# Designing a nanobody against a truncated hemoglobin

The target is the group 1 truncated hemoglobin of *Stentor coeruleus*.

Target sequence: MSVFERVGGTPAVTALIDNFYVKIMASPLVTPTFAGRDIAAIKAHSVAYFSSALGSGVAYEGRTILQSHTGLGVTEEQYNAVAAMLVATMNEMNIPADIQDAIVGVATSIKAEIVGH

Starting nanobody, numbered sequentially along the chain: QVQLVESGGGSVQAGGSLRLSCAASGSTFSSYTMGWYRQAPGKQRELVAAIYPFGFTRYADFVKGRFTISRDNAKNTVYLQMNSLKPEDTAVYYCKAYRIRVRGGLEIEDYWGQGTQVTVSS

Folding the sequences together gives this model.
């Protein structure tokens, strides 16, 4: 079984991203990066990206991670805070540790395309 | 290619402390989740503690606050501070570097050290 199926498929990934963005939008450190942006669209792209990376079998067809983050000036401090919010969200949702490791792996794999652009 | 070398093992009386170190070489240390595992004779290797690249930590239930994992990315080193040691902590302790790569699917990349013996006498 793929990690996507084991986490609970699209409904579970959607719930994760929804709860994750509640934490993000409460953070003064990262909220200014989202000014003027369509949060619903960003969440939808995040669901599609993580679902594909976790093995949904549906290819992600949106902009590259680099294209999405060019011009935002994301710092390593901001990235690390967001990664910690993702883990905190997964803990609150009681996601098993091995599934959390996979999701953290996806988030870590894209760091170089996010930070410093 | 990552090489991991553990150190700091040895013999100690129950209630004592040891600090394990694991030096990493070969690849960017900061991108790996680092972990300590242990294996006692006749038992399966089990997780002791892990630390994500961004610093978030996890511990096995049996640790009960006695051990602390930490990392120093500048020195490419992960540590396990072991306090209040018990005879049941006697095992070979292994360092692990773990990263998931996304290449059309999830690919696990992991490396193990050779292990360091910890012996806790009563």
């Amino acid at each position: 079984m793929s990690v996507f199926e084991r986490v609970g498929g699209t409904p579970a990934v959607t719930a994760l991203i929804d709860n994750f963005y509640v934490k993000i939008m409460a953070s003064p450190l990262v909220t200014p990066t989202f000014a003027g942006r369509d949060i619903a669209a960003i969440k939808a792209h995040s669901v599609a990206y993580f679902s594909s990376a976790l093995g949904s079998g549906v290819a992600y067809e949106g902009r590259t991670i680099l294209q999405s983050h060019t011009g935002l000036g994301v710092t390593e401090e901001q990235y690390n805070a967001v990664a910690a919010m993702l883990v905190a969200t997964m803990n609150e949702m009681n996601i098993p540790a091995d599934i959390q490791d996979a999701i953290v792996g996806v988030a870590t794999s894209i760091k170089a395309e996010i930070v410093g652009h | 290619q990552v090489q991991l070398v553990e150190s700091g093992g040895g013999s100690v009386q129950a209630g004592g402390s040891l600090r394990l170190s694991c030096a990493a070489s070969g690849s960017t240390f900061s991108s790996y989740t680092m972990g300590w595992y242990r294996q006692a004779p006749g038992k399966q290797r089990e997780l002791v503690a892990a630390i994500y690249p961004f610093g978030f930590t996890r511990y096995a239930d049996f640790v009960k606050g006695r051990f602390t994992i930490s990392r120093d990315n500048a020195k490419n080193t992960v540590y396990l501070q072991m306090n209040s040691l018990k005879p049941e902590d006697t095992a070979v302790y292994y360092c692990k570097a773990y990263r998931i790569r996304v290449r059309g699917g999830l690919e696990i990349e992991d490396y193990w050290g050779q292990g360091t013996q910890v012996t806790v006498s009563s």

Every structure and binding outcome here comes from prediction, not measurement.

## Design 1: F54I

With F54I, in the nanobody's CDR2 loop, predicted affinity falls sharply. In the starting sequence, which serves as the parent, F54 lies against N80, A83, A84, V87 and V104 on the target's helices. With isoleucine, the model finds no reliable binding arrangement. Both side chains are hydrophobic, so shape is the likely difference: a flat ring can cover a surface that a shorter, branched chain cannot. The change is discarded.

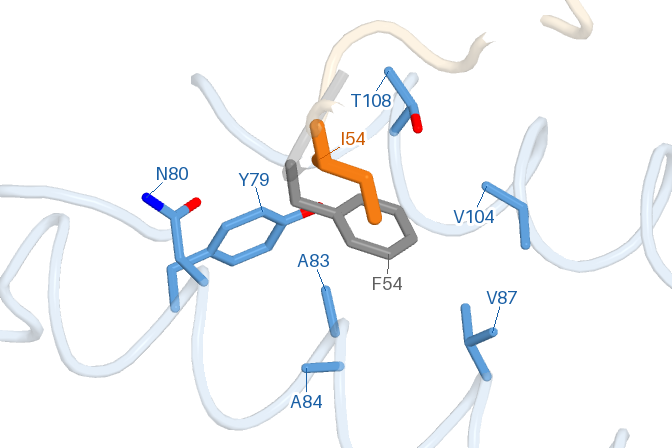
F54I, with the old side chain in gray, the new one in orange, and target residues including N80, A83, V87 and V104 in blue. Only one of the repeated predictions is pictured each time, with dashes for its possible hydrogen bonds; the description keeps to bonds found in a majority of the models.

## Design 2: Y52W/Y98L

The Y52W/Y98L design is far less likely to bind, by the model. In the parent, Y52 of CDR2 touches target V87 and V104 and hydrogen-bonds to D101, while Y98 of CDR3 rests against that same aspartate. The variant cannot be placed with confidence. Tryptophan adds bulk and leucine removes a ring, and neither has a hydroxyl, so either change could be responsible. The parent is kept.

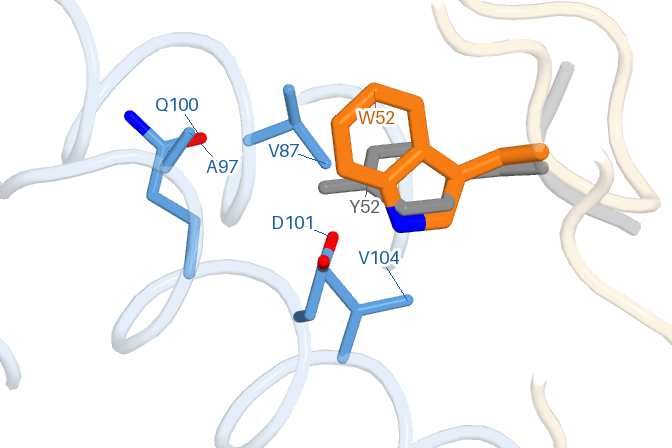
Y52W beside target V87, A97, Q100, D101 and V104.

## Design 3: Y52D

Y52D is predicted to be strongly deleterious. Aspartate lacks the ring that meets target V87 and V104, and it would put a negative charge near target D101, where tyrosine supplies a hydrogen bond. Lost packing and charge repulsion are both plausible causes, although there is no dependable structure to confirm them. Y52 stays.

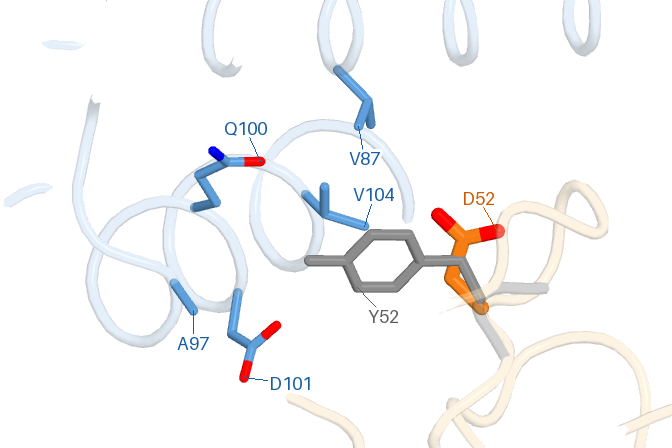
Y52D laid onto the parent's pose, near target V87, D101 and V104.

## Design 4: Y52F/L106Y

For Y52F/L106Y, predicted binding is greatly reduced. Phenylalanine keeps the ring at binder position 52 but lacks the hydroxyl for bonding to target D101. In CDR3, tyrosine brings a larger, more polar group to the place where L106 meets the nonpolar target residues V3, A53 and L54. The resulting complex is uncertain, and the two effects cannot be separated. Neither change is kept.

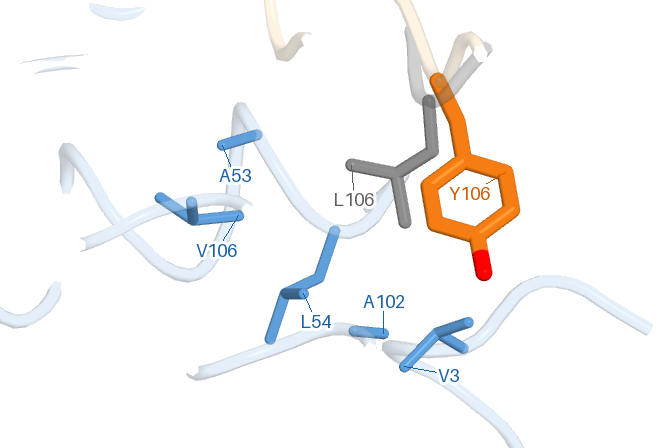
L106Y superimposed on the parent's pose, with target V3, A53, L54, A102 and V106.

## Design 5: G105S

G105S leaves predicted binding essentially unchanged. The binder's G105, in CDR3, only grazes target A53, and serine makes no consistent contact at all. Elsewhere, binder R58 gains contact with target A97, while binder L106 loses contact with target V3. Position 105 seems peripheral enough to accept a small polar side chain. With no clear advantage in the change, the parent stands.

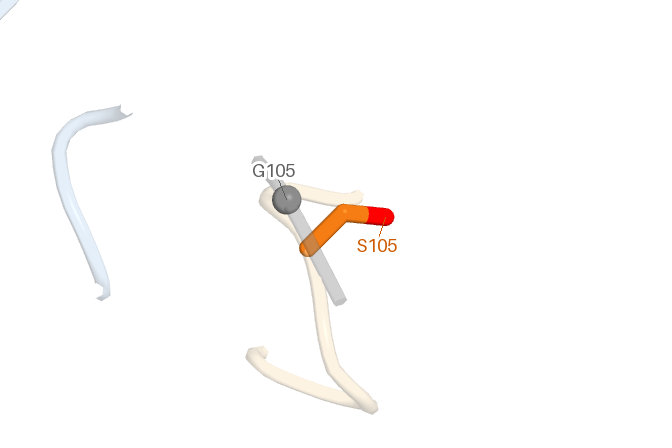
G105S, with no target residue near enough to be drawn.

## Design 6: Y98N

After Y98N, predicted affinity decreases. The parent's tyrosine leans on target D101, whereas the asparagine variant has no well-defined placement. Asparagine can form hydrogen bonds, but it is much shorter and may fail to reach the aspartate. Y98 is retained.

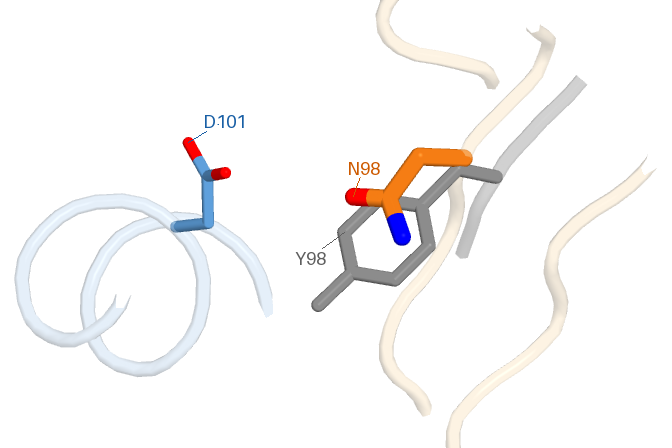
Y98N next to target D101.

## Design 7: F54L/G105A

Together, F54L/G105A make the nanobody much less likely to bind, by the model. Leucine removes the ring that spans target N80, A83, A84, V87 and V104, and alanine adds a methyl group where the binder just brushes target A53. No trustworthy complex emerges. The tolerance of serine at position 105 points suspicion toward F54L, though this pair alone cannot settle the matter. Both changes are dropped.

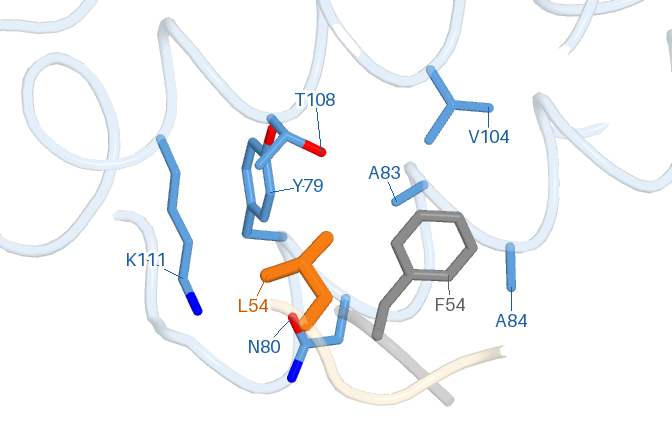
F54L among target residues including N80, A83, A84 and V104.

## Design 8: L106I

L106I causes a steep fall in predicted affinity. The parent's leucine sits against target V3, A53 and L54, but with isoleucine the model cannot settle on a binding mode. The two residues match in size and differ in where they branch. Branching next to the backbone may alter the fit or the shape of CDR3, although the contacts alone do not explain so large an effect. Leucine stays.

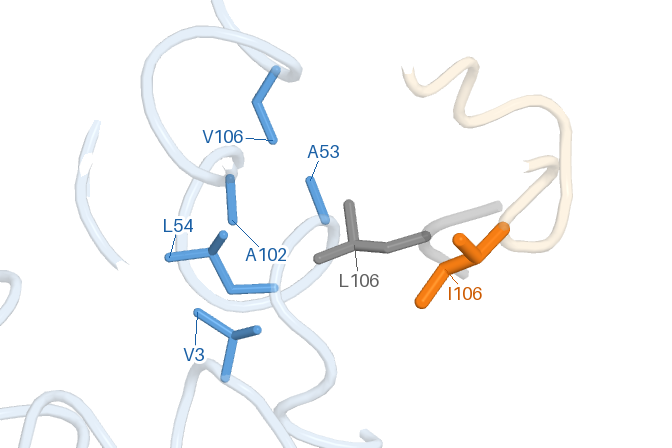
L106I overlaid on the parent's pose, near target residues including V3, A53 and L54.

## Design 9: F54L

On its own, F54L is predicted to be highly deleterious. The ring's contacts, from target N80 across to V104, give way to an uncertain interface, so this change would suffice to explain design 7. Leucine fares as poorly as isoleucine, which suggests that the site needs a broad aromatic face as well as hydrophobicity. The parent is unchanged.

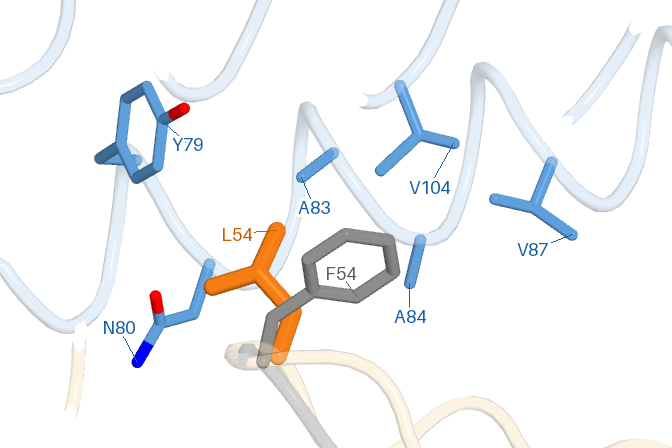
F54L placed on the parent's pose, with target Y79, N80, A83, A84, V87 and V104.

## Design 10: L106P

With L106P, predicted binding is severely reduced. Proline cannot extend as leucine does toward target V3, A53 and L54. It also restricts the backbone and removes an amide hydrogen, so it may distort CDR3. The modelled complex is too uncertain to distinguish these explanations, and the change is set aside.

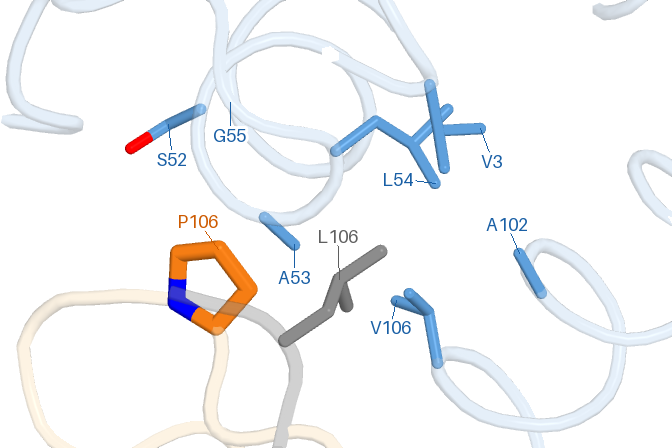
L106P with nearby target residues, including V3, A53 and L54.

## Design 11: F54S/L106Y

When F54S/L106Y is introduced, predicted affinity decreases sharply. Small, polar serine would leave much of the surface around target A83, V87 and V104 uncovered, while tyrosine may crowd target A53 and L54. No convincing arrangement is found. Both binder positions are already sensitive to single changes, so either could account for the loss. The parent is kept.

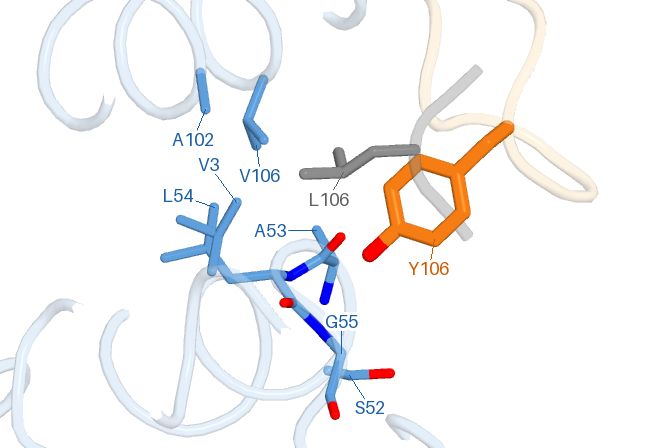
L106Y laid onto the parent's pose, among target residues including V3, A53, L54 and A102.

## Design 12: F56L/R58N

The CDR2 pair F56L/R58N is far less likely to bind than the parent, by the model. Binder F56 ordinarily contacts target V87, and binder R58 hydrogen-bonds to target Q100. Both replacements are shorter, and asparagine also gives up a positive charge. Lost reach or charge may explain why the variant has no secure placement, but neither change is isolated. Both are rejected.

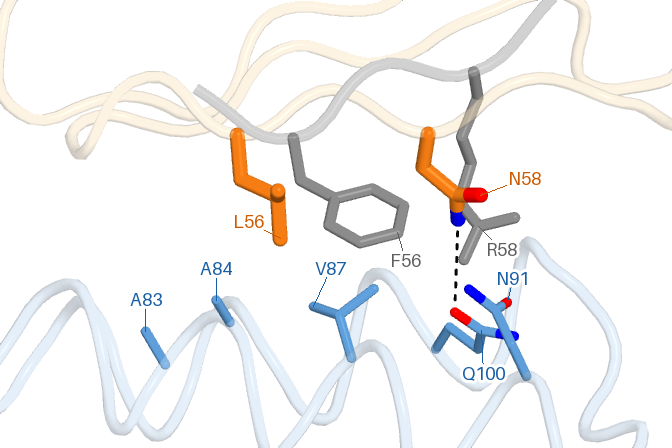
F56L/R58N facing target A83, A84, V87, N91 and Q100.

## Design 13: F56H/I100V

With F56H/I100V, predicted affinity rises substantially. Histidine keeps position 56 against target V87, using a smaller, more polar ring. In CDR3, I100 touches target A102 and G105, whereas V100 touches target G105 and V106.

Neighboring binder residues adjust too. Y52 gains packing against target D101, R58 against A97 and Y98 against A102, while F54 loses its contact with A84. The pattern suggests a closer fit along the target helix that carries D101, although the gain cannot be assigned to either change alone. This design becomes the parent.

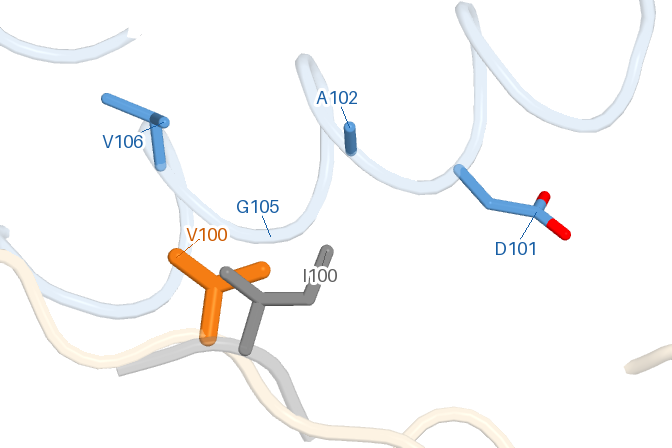
I100V alongside target D101, A102, G105 and V106.

## Design 14: Y98G/G104H

Made on the new parent, Y98G/G104H is predicted to be very deleterious. Glycine removes the side chain that lies against target D101 and A102 and may loosen CDR3. Histidine adds bulk where binder G104 only skims target S52, and it may disfavor a turn that glycine allows. The model gives no reliable complex from which to apportion the loss. Neither change is carried forward.

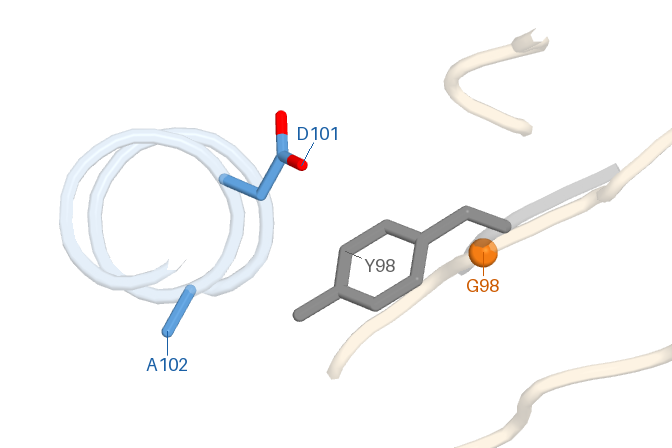
Y98G beside target D101 and A102.

## Design 15: F54L

In the F56H/I100V background, F54L again greatly reduces predicted binding. The parent's F54 still covers target N80, A83, V87 and V104, and with leucine the nanobody's position becomes uncertain. The contacts gained in design 13 apparently cannot compensate for the missing ring. F54 remains.

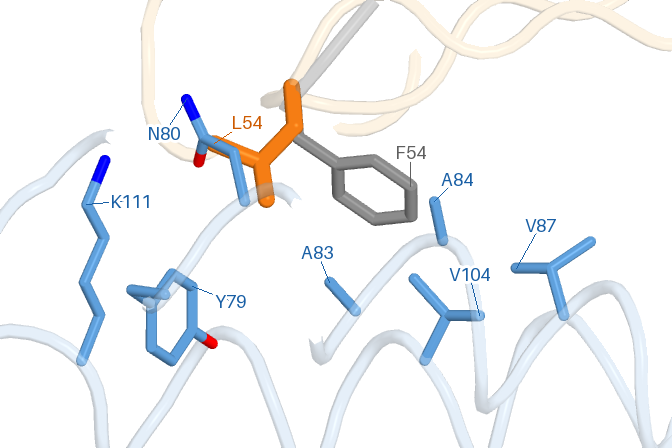
F54L superimposed on the parent's pose, near target residues including N80, A83, V87 and V104.

## Design 16: V100F

V100F improves predicted binding. Valine contacts target G105 and V106, while phenylalanine lies over target D101, A102 and G105. A glycine leaves an open patch on the surface of a helix, and the ring plausibly covers this patch better than valine does.

Binder F54 also gains contact with target T108, and hydrogen bonds appear from binder R58 to the backbone of target A97 and from binder Y98 to target D101. In exchange, binder Y52, Y98 and V102 lose packing against target D101, A102 and V106, respectively. Some of the benefit may therefore come from rearrangement across the interface. This design becomes the parent.

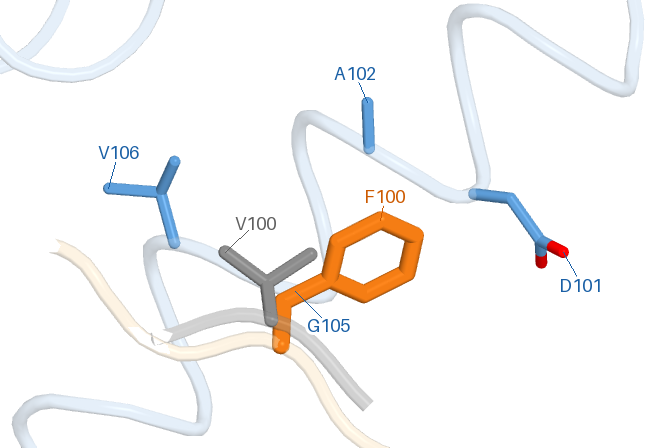
V100F against target D101, A102, G105 and V106.

## Design 17: F54I

When F54I is made on this parent, predicted affinity falls steeply. F54 now reaches target T108 as well as N80, A83, V87 and V104, and isoleucine is probably too compact to bridge them. As in design 1, no credible binding mode results, and phenylalanine is retained.

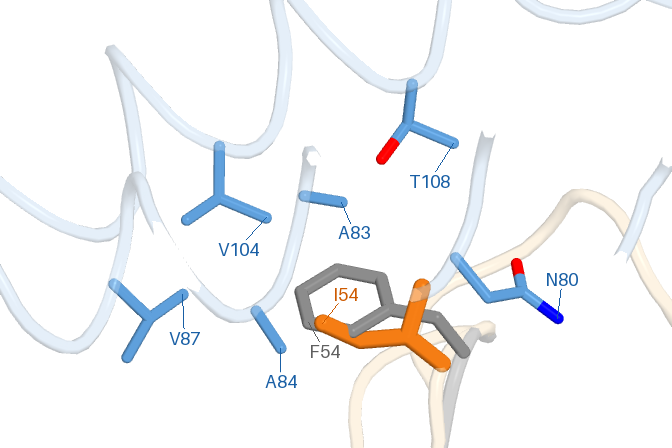
F54I with target N80, A83, A84, V87, V104 and T108.

## Design 18: R58H

R58H makes binding much less likely, by the model. The parent's arginine rests on target A97, hydrogen-bonds to its backbone and forms a salt bridge with target D101. Histidine is shorter and mostly uncharged at neutral pH, so it probably cannot reproduce these interactions. Its complex is poorly defined, and R58 is kept.

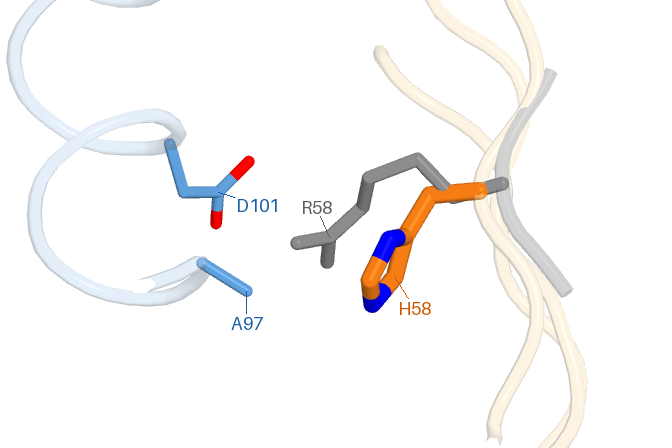
R58H near target A97 and D101.

## What the target wants from a binder

The best sequence is design 16, which differs from the start by F56H/I100F. Its predicted binding is greatly improved, and its interface is modelled with moderate confidence.

Final nanobody: QVQLVESGGGSVQAGGSLRLSCAASGSTFSSYTMGWYRQAPGKQRELVAAIYPFGHTRYADFVKGRFTISRDNAKNTVYLQMNSLKPEDTAVYYCKAYRFRVRGGLEIEDYWGQGTQVTVSS

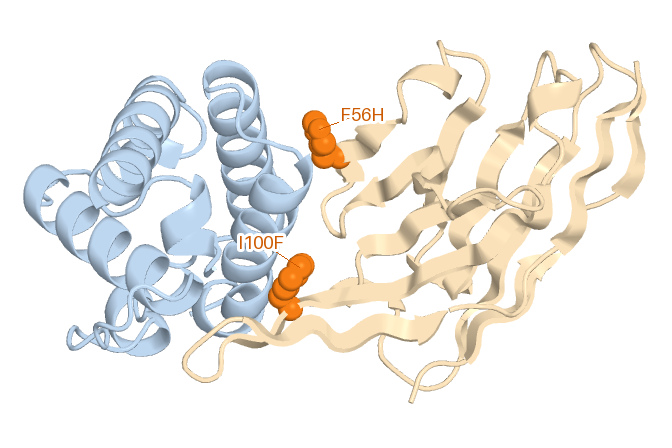
The final complex, with the target in pale blue, the nanobody in pale orange and the changed side chains, H56 and F100, as orange spheres.

The predictions favor a binder that lays aromatic rings on the target's helices and surrounds target D101 with polar partners. The best-supported preference is for phenylalanine at binder position 54, over target N80, A83, V87, V104 and T108. Around D101, the model favors hydrogen-bonding tyrosines at binder positions 52 and 98 and a long, positively charged arginine at 58.

At binder position 100, phenylalanine is preferred to valine over target G105. Histidine at 56 is compatible with target V87, though its own contribution is untested. Leucine is preferred at binder position 106, but the structural reason is unclear, since it contacts target A102 in the final complex instead of V3, A53 and L54. Binder position 105 tolerates serine.

The predictions argue against aliphatic replacements for binder F54, an acidic residue at 52, shorter side chains at 58 or 98, and isoleucine or proline at 106.